# Fitting a helical minibinder to a winged helix-turn-helix regulator

This site asks a binder to cover a few hydrophobic side chains scattered among lysines, arginines, histidines and glutamines. Burying them also takes water away from their polar neighbours, which then need new partners. The target is a winged helix-turn-helix transcriptional regulator from the bacterial candidate phyla, and the starting design is an 83-residue minibinder.

Target sequence: MKFTIKKLEPALLPRIARVLKAVGHPLRLQLLEGLAAGPCSVQALVTRLGQPQAIVSQHLKVMRTGGVVVPRRKGTHVIYSLAYPGLTNLLNCLASCQDHCRVSISPR

Starting design: SDEEEYIRLLSLLFDVIDDLSDMAFDPNISKADARRNLRIYRRKLRALRRAARRLSKENREEVEELIDDNEELIDQVEEEVNQ

The binder docks through helices 1 and 3. On helix 1, Phe14 and Ile17 cover the target's Val62, while Glu3, Asp15 and Asp18 pair with the target's Arg15, Lys21 and Arg28, respectively. Helix 3 lies against the target's Ile55, Lys61 and Thr65. All structures and binding effects here come from computation, not measurement.

## The middle of the interface

The first mutant combines Ile17→Pro with Asn70→Tyr, and its predicted affinity falls far below that of the starting design. Originally, Ile17 rests on the target's Val62 and Asn70, on helix 3, grazes the target's Gln58. The mutant cannot be placed reliably, so its contacts are unknown. Proline probably disrupts helix 1, though the two effects cannot be separated. The starting sequence remains the working design, the one on which each new mutant is built.

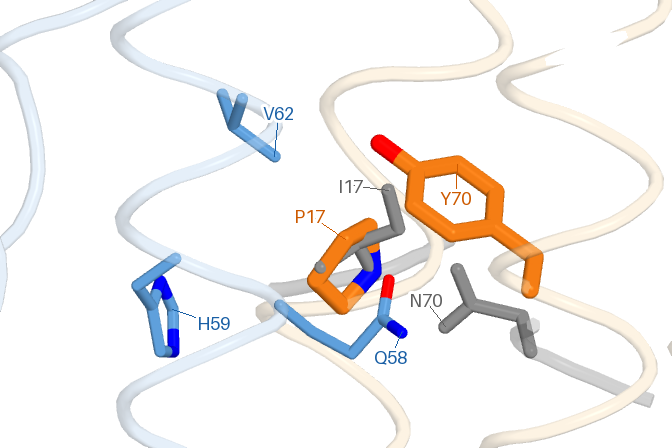
Ile17→Pro and Asn70→Tyr near the target's Gln58, His59 and Val62, with old side chains gray, new ones orange and target residues blue. In every panel, a dashed line is a polar contact in that particular model; the description keeps to bonds found in a majority of the models.

If Ile7→Ala, Phe14→Gln and Asp18→Arg are introduced, the prediction is severe impairment, and no dependable complex emerges. Ile7 had packed against the target's Pro14, Arg15 and Arg18, and Phe14 against its Lys21, Ala22, Val62 and Thr65. Losing that hydrophobic cover could hurt, as could facing the target's Arg28 with a positive charge. All three are dropped.

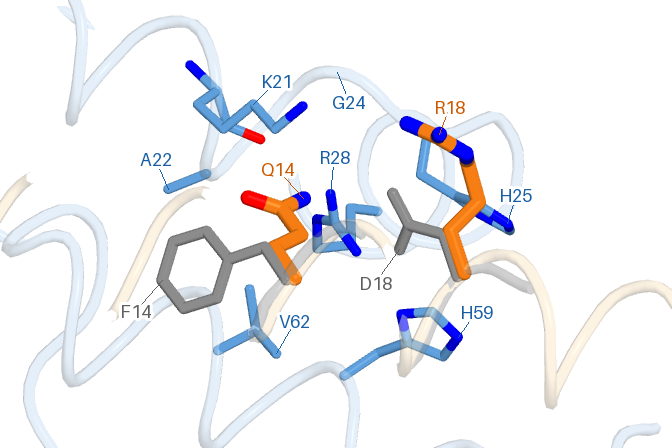
Phe14→Gln and Asp18→Arg laid onto the earlier pose, near the target's Lys21, His25, Arg28 and Val62.

Next comes Asp69→Ile, and the result is a looser binder in the model. Asp69, on helix 3, lies against the target's Lys61 and forms a salt bridge with it. The mutant's docking is uncertain, but isoleucine cannot supply that charge pair, which plausibly explains the loss. Aspartate stays.

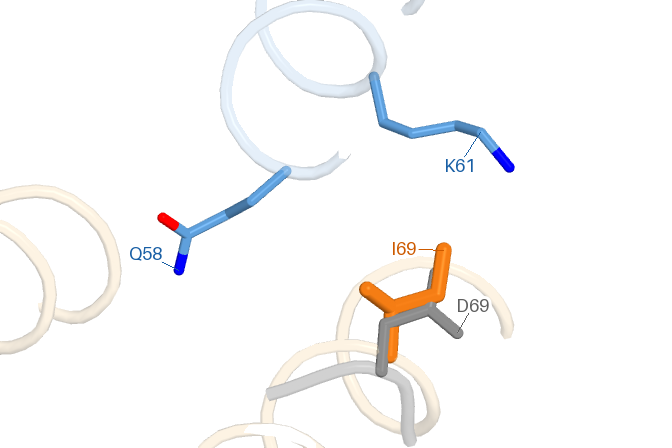
Asp69→Ile beside the target's Gln58 and Lys61.

## Along helix 1 and across to helix 3

The Ser21→Thr mutant gains predicted affinity. Threonine keeps serine's hydrogen bond to the target's His59 and adds packing against both that histidine and the target's Ile55. The extra methyl group seems to fill spare room without displacing the hydroxyl. Thr21 enters the working design.

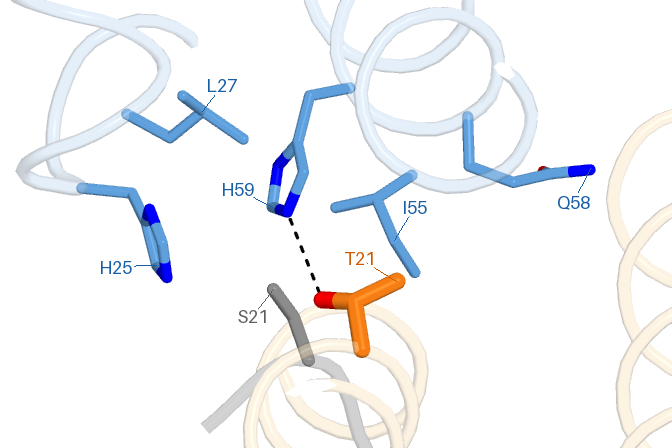
Ser21→Thr among the target's His25, Ile55 and His59.

With Phe25→Gln, computed affinity stays about level. The ring's packing on the target's Gln51 and Pro52 gives way to a hydrogen bond with Gln51, apparently an even trade. Elsewhere, the target's Gln58 gains contact with binder Ile17 but loses a hydrogen bond to binder Asn70, and Thr21 leaves the target's Ile55. The working design keeps Phe25.

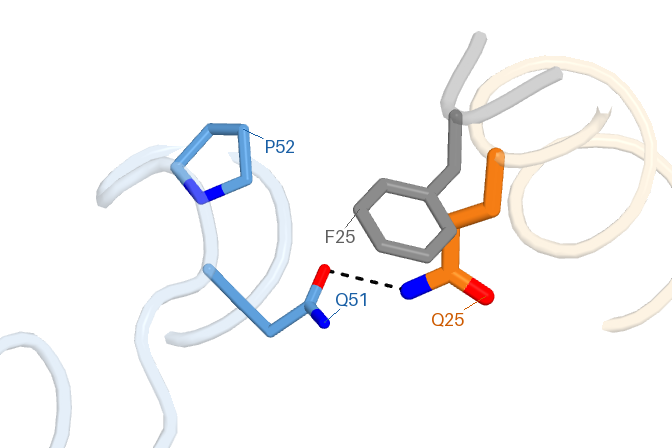
Phe25→Gln beside the target's Gln51 and Pro52.

Introducing Ile7→Ser, Thr21→Ile and Leu66→Phe greatly impairs modelled binding and leaves no trustworthy pose. Serine offers little surface to the target's Pro14, Arg15 and Arg18, isoleucine lacks the hydroxyl that bonded to its His59, and phenylalanine puts more bulk beside its Lys61. Any of these might contribute, and the set is discarded.

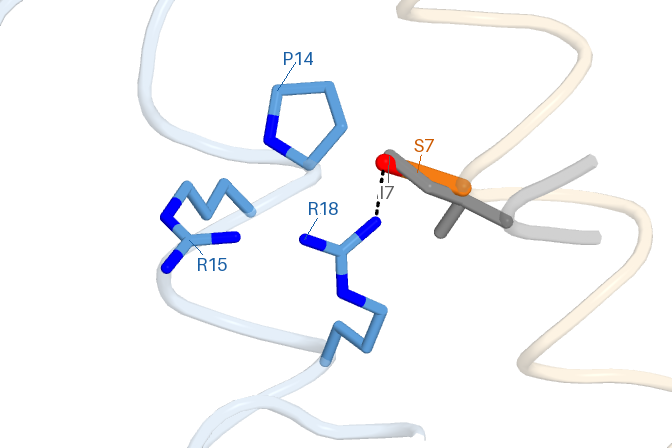
Ile7→Ser beside the target's Pro14, Arg15 and Arg18.

Here Asn70→Tyr is evaluated alone, and the mutant is predicted to bind more loosely than the working design. Asparagine's hydrogen bond to the target's Gln58 is lost, and the ring only brushes that residue and Val62. Binder Ile17 shifts from the target's Val62 to Gln58, and Thr21 stops packing on the target's Ile55 and His59. The ring appears to cost more than it returns in this setting, so Asn70 stays.

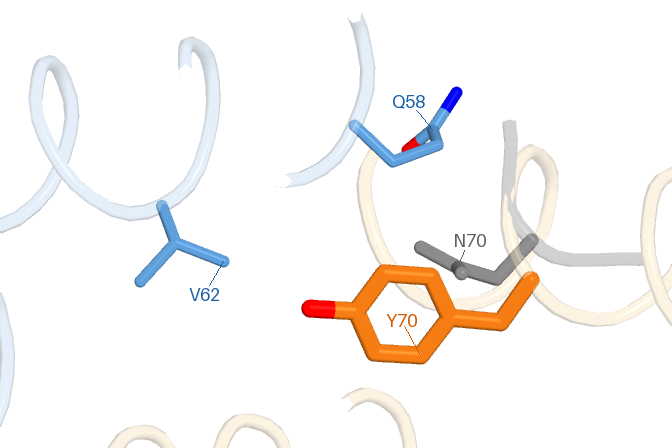
Asn70→Tyr near the target's Gln58 and Val62.

The mutant carrying Ile7→Phe, Ile17→Leu and Asn37→Arg gains computed affinity. Leu17 sits on the target's Gln58 and His59 instead of Val62, while Phe7 keeps only the target's Arg18 among isoleucine's partners. Position 37, on helix 2, makes no lasting contact either way. Binder Asp69 now packs on the target's Gln58, although Phe14, Thr21 and Leu66 lose the target's Ala22, Ile55 and Lys61, respectively. A better fit around Gln58 is plausible, but no single mutation can take the credit. All three are carried forward.

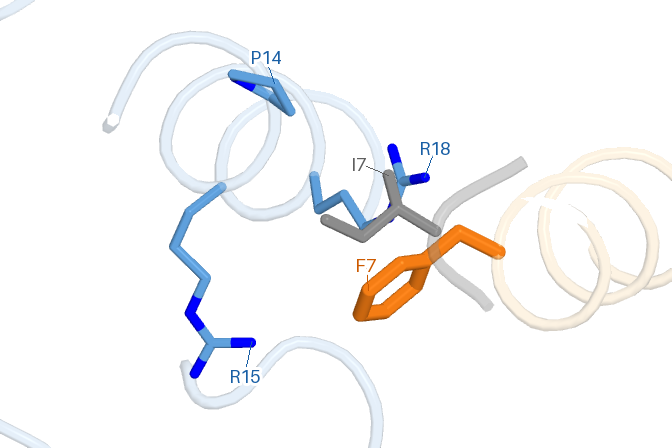
Ile7→Phe beside the target's Pro14, Arg15 and Arg18.

## Around the target's histidines and Gln58

With Thr21→Ser, Phe25→Gln and Arg37→Asn, predicted affinity drops sharply. Ser21 still bonds to the target's His59 but no longer packs on it or on His25. Binder Gln25 trades packing on the target's Gln51 and Ile55 for a hydrogen bond to Gln51, and position 37 still lacks a steady partner. Thinning two neighbouring contacts may be too much, even though Phe7 picks up the target's Arg15 and Asp69 packs on its Lys61. The working design is unchanged.

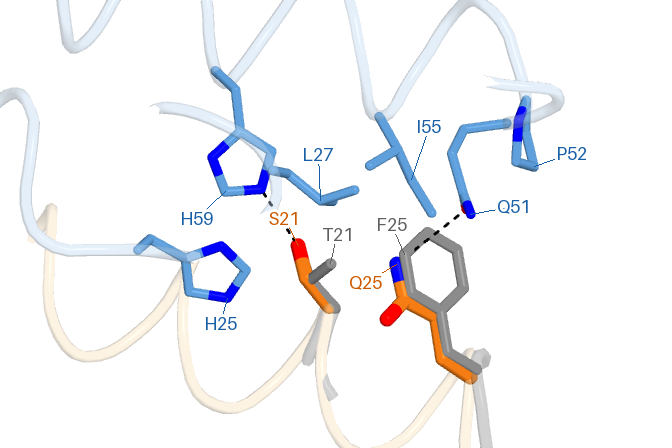
Thr21→Ser and Phe25→Gln near the target's His25, Gln51, Ile55 and His59.

If Leu17→Gly is introduced, binding is expected to weaken. Packing on the target's Gln58 and His59 disappears, and binder Asp69 also stops packing on Gln58. New contacts from binder Tyr6 to the target's Arg18, and from Phe7 to its Pro14 and Arg15, evidently do not compensate. Glycine probably leaves a cavity and loosens the helix, so leucine is retained.

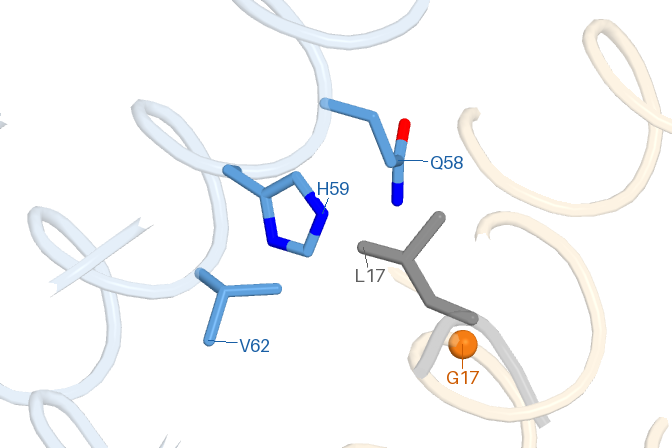
Leu17→Gly facing the target's Gln58, His59 and Val62.

The next mutation is Asp22→Glu, which gives a looser binder in the calculation. Either acid hydrogen-bonds to the target's His25, and binder Glu62 even gains a bond to the target's Thr65. The contacts do not explain the loss. Asp22 stays.

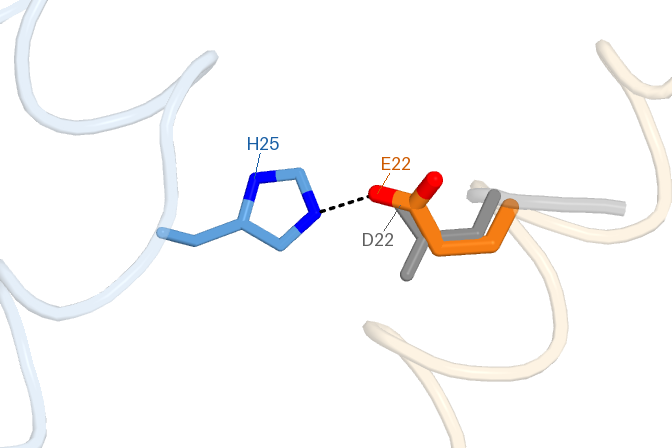
Asp22→Glu beside the target's His25.

Made on the present working design, the Asn70→Tyr mutant gains predicted affinity. Asparagine now only grazes the target's Gln58, so there is no hydrogen bond to give up, and tyrosine packs properly against that glutamine. The intervening mutations at binder positions 7, 17 and 37 have presumably changed how the ring meets the target. Tyr70 is adopted.

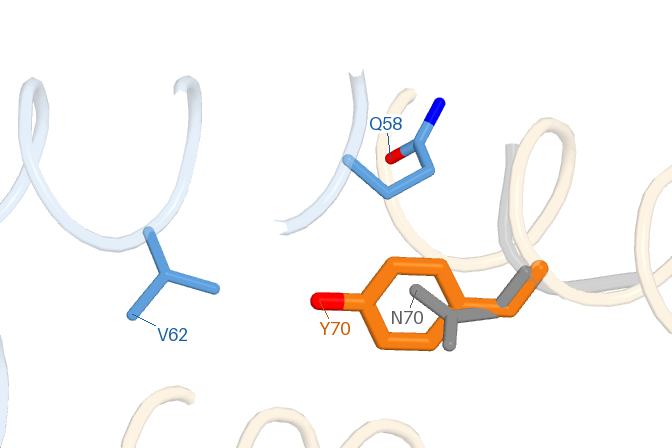
Asn70→Tyr with the target's Gln58 and Val62.

For Asp18→Glu, computed affinity is greatly diminished. Both side chains lie against the target's His25 and form a salt bridge with its Arg28, so the contacts offer no explanation. Perhaps the extra methylene strains a closely spaced charge pair. Asp18 is kept.

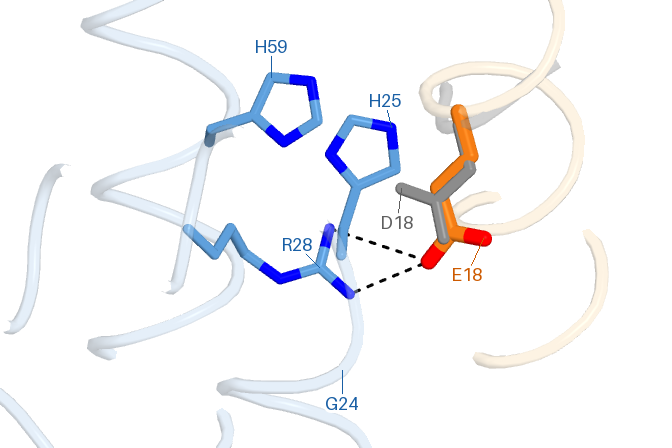
Asp18→Glu among the target's Gly24, His25, Arg28 and His59.

## The rim and helix 3

When Phe25→Gln and Leu66→Phe are introduced together, modelled binding improves. Gln25 gives up the target's Pro52 and Ile55 but both packs on and hydrogen-bonds to its Gln51. Where Leu66 only skimmed the target's Gln58, Phe66 lies against its Lys61, which also gains a salt bridge from binder Glu65. Since Phe25→Gln alone was neutral earlier, the new ring is a tempting explanation, but it is never tested alone. Both mutations join the working design.

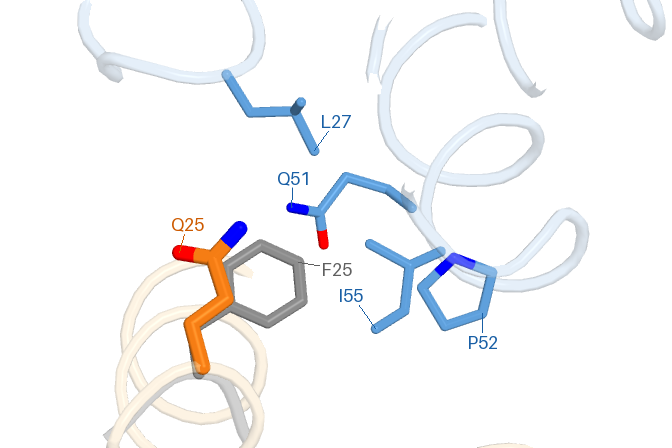
Phe25→Gln near the target's Gln51, Pro52 and Ile55.

Next are Phe7→Trp, Gln25→Glu and Leu73→Val, and the mutant is predicted to bind about as tightly as the working design. Trp7 reaches the target's Thr65 as well as its Arg18, Glu25 preserves the interactions with its Gln51, and Val73 holds its Ala54 but loses Ile55. Binder Phe14 gains the target's Lys21, while Thr21 stops packing on its His59. Gains and losses may cancel, and the mutations are not adopted.

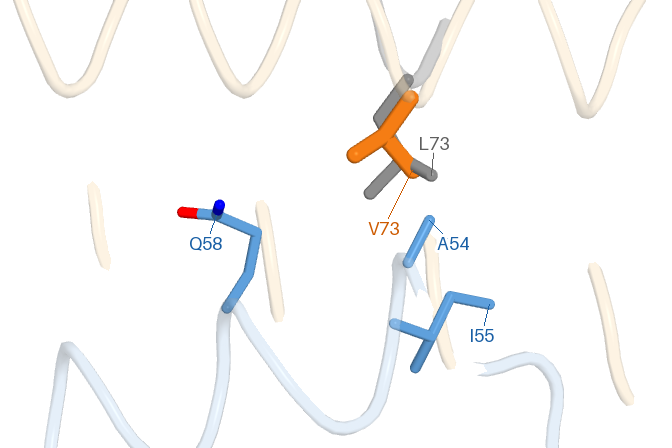
Leu73→Val beside the target's Ala54, Ile55 and Gln58.

The mutant with Asp22→Ser and Tyr70→Trp loses a great deal of predicted affinity. Ser22 drops the hydrogen bond to the target's His25. Trp70 bonds to the target's Gln58 and packs on it and Val62, and Phe14 gains the target's Lys21, but binder Asp69 loses its hold on Gln58. Either the missing histidine bond or competition for the glutamine could be responsible. Neither mutation is kept.

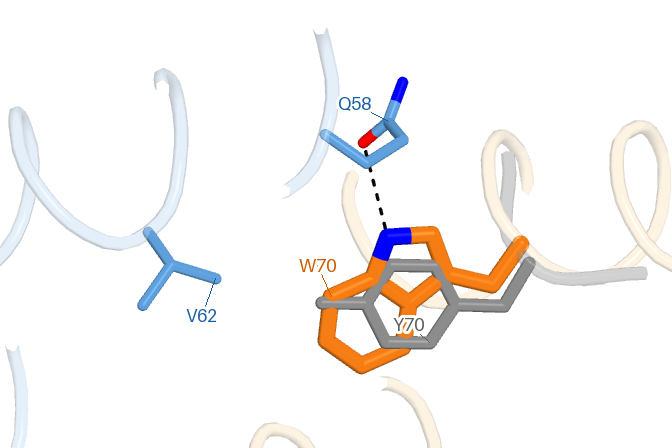
Tyr70→Trp beside the target's Gln58 and Val62.

## The interface as a whole

The best design carries Ile7→Phe, Ile17→Leu, Ser21→Thr, Phe25→Gln, Asn37→Arg, Leu66→Phe and Asn70→Tyr. It is predicted to bind far better than the starting design, and its interface is modelled with confidence.

Final design: SDEEEYFRLLSLLFDVLDDLTDMAQDPNISKADARRRLRIYRRKLRALRRAARRLSKENREEVEEFIDDYEELIDQVEEEVNQ

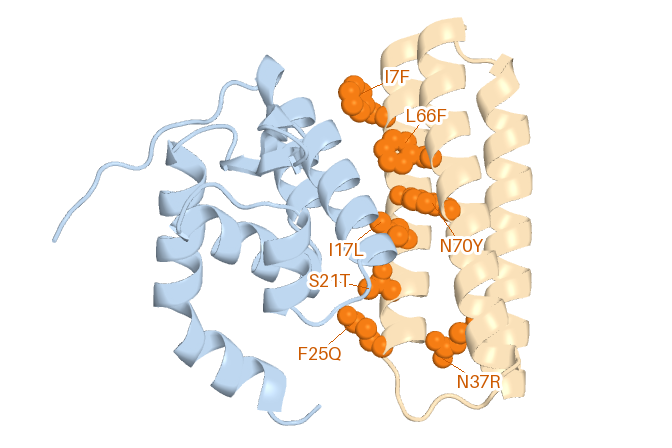
The whole final complex, with the target pale blue, the binder pale orange and side chains that differ from the start as orange spheres.

On helix 1, the predictions favor short acids: Asp18 against the target's His25 and Arg28, and Asp22 bonded to the same histidine. Beside them they favor Thr21, offering both a hydroxyl and packing to the target's His59, and Leu17, covering its Gln58 and His59. Binder Phe7, Phe14 and Asp15 extend the interface to the target's Arg18, its Val62 and Thr65, and its Lys21, respectively, though none is tested alone. Binder position 25 can accept an amide facing the target's Gln51.

On helix 3, the favored arrangement surrounds the target's Lys61 with Glu65, Phe66 and Asp69, and sets Leu73 on its Ala54 and Ile55. Tyr70 helps against the target's Gln58, but only in a suitable background. The predictions argue against lengthening the binder's Asp18 or Asp22, replacing Asp69 with a hydrophobic residue, or putting glycine, and probably proline, at position 17.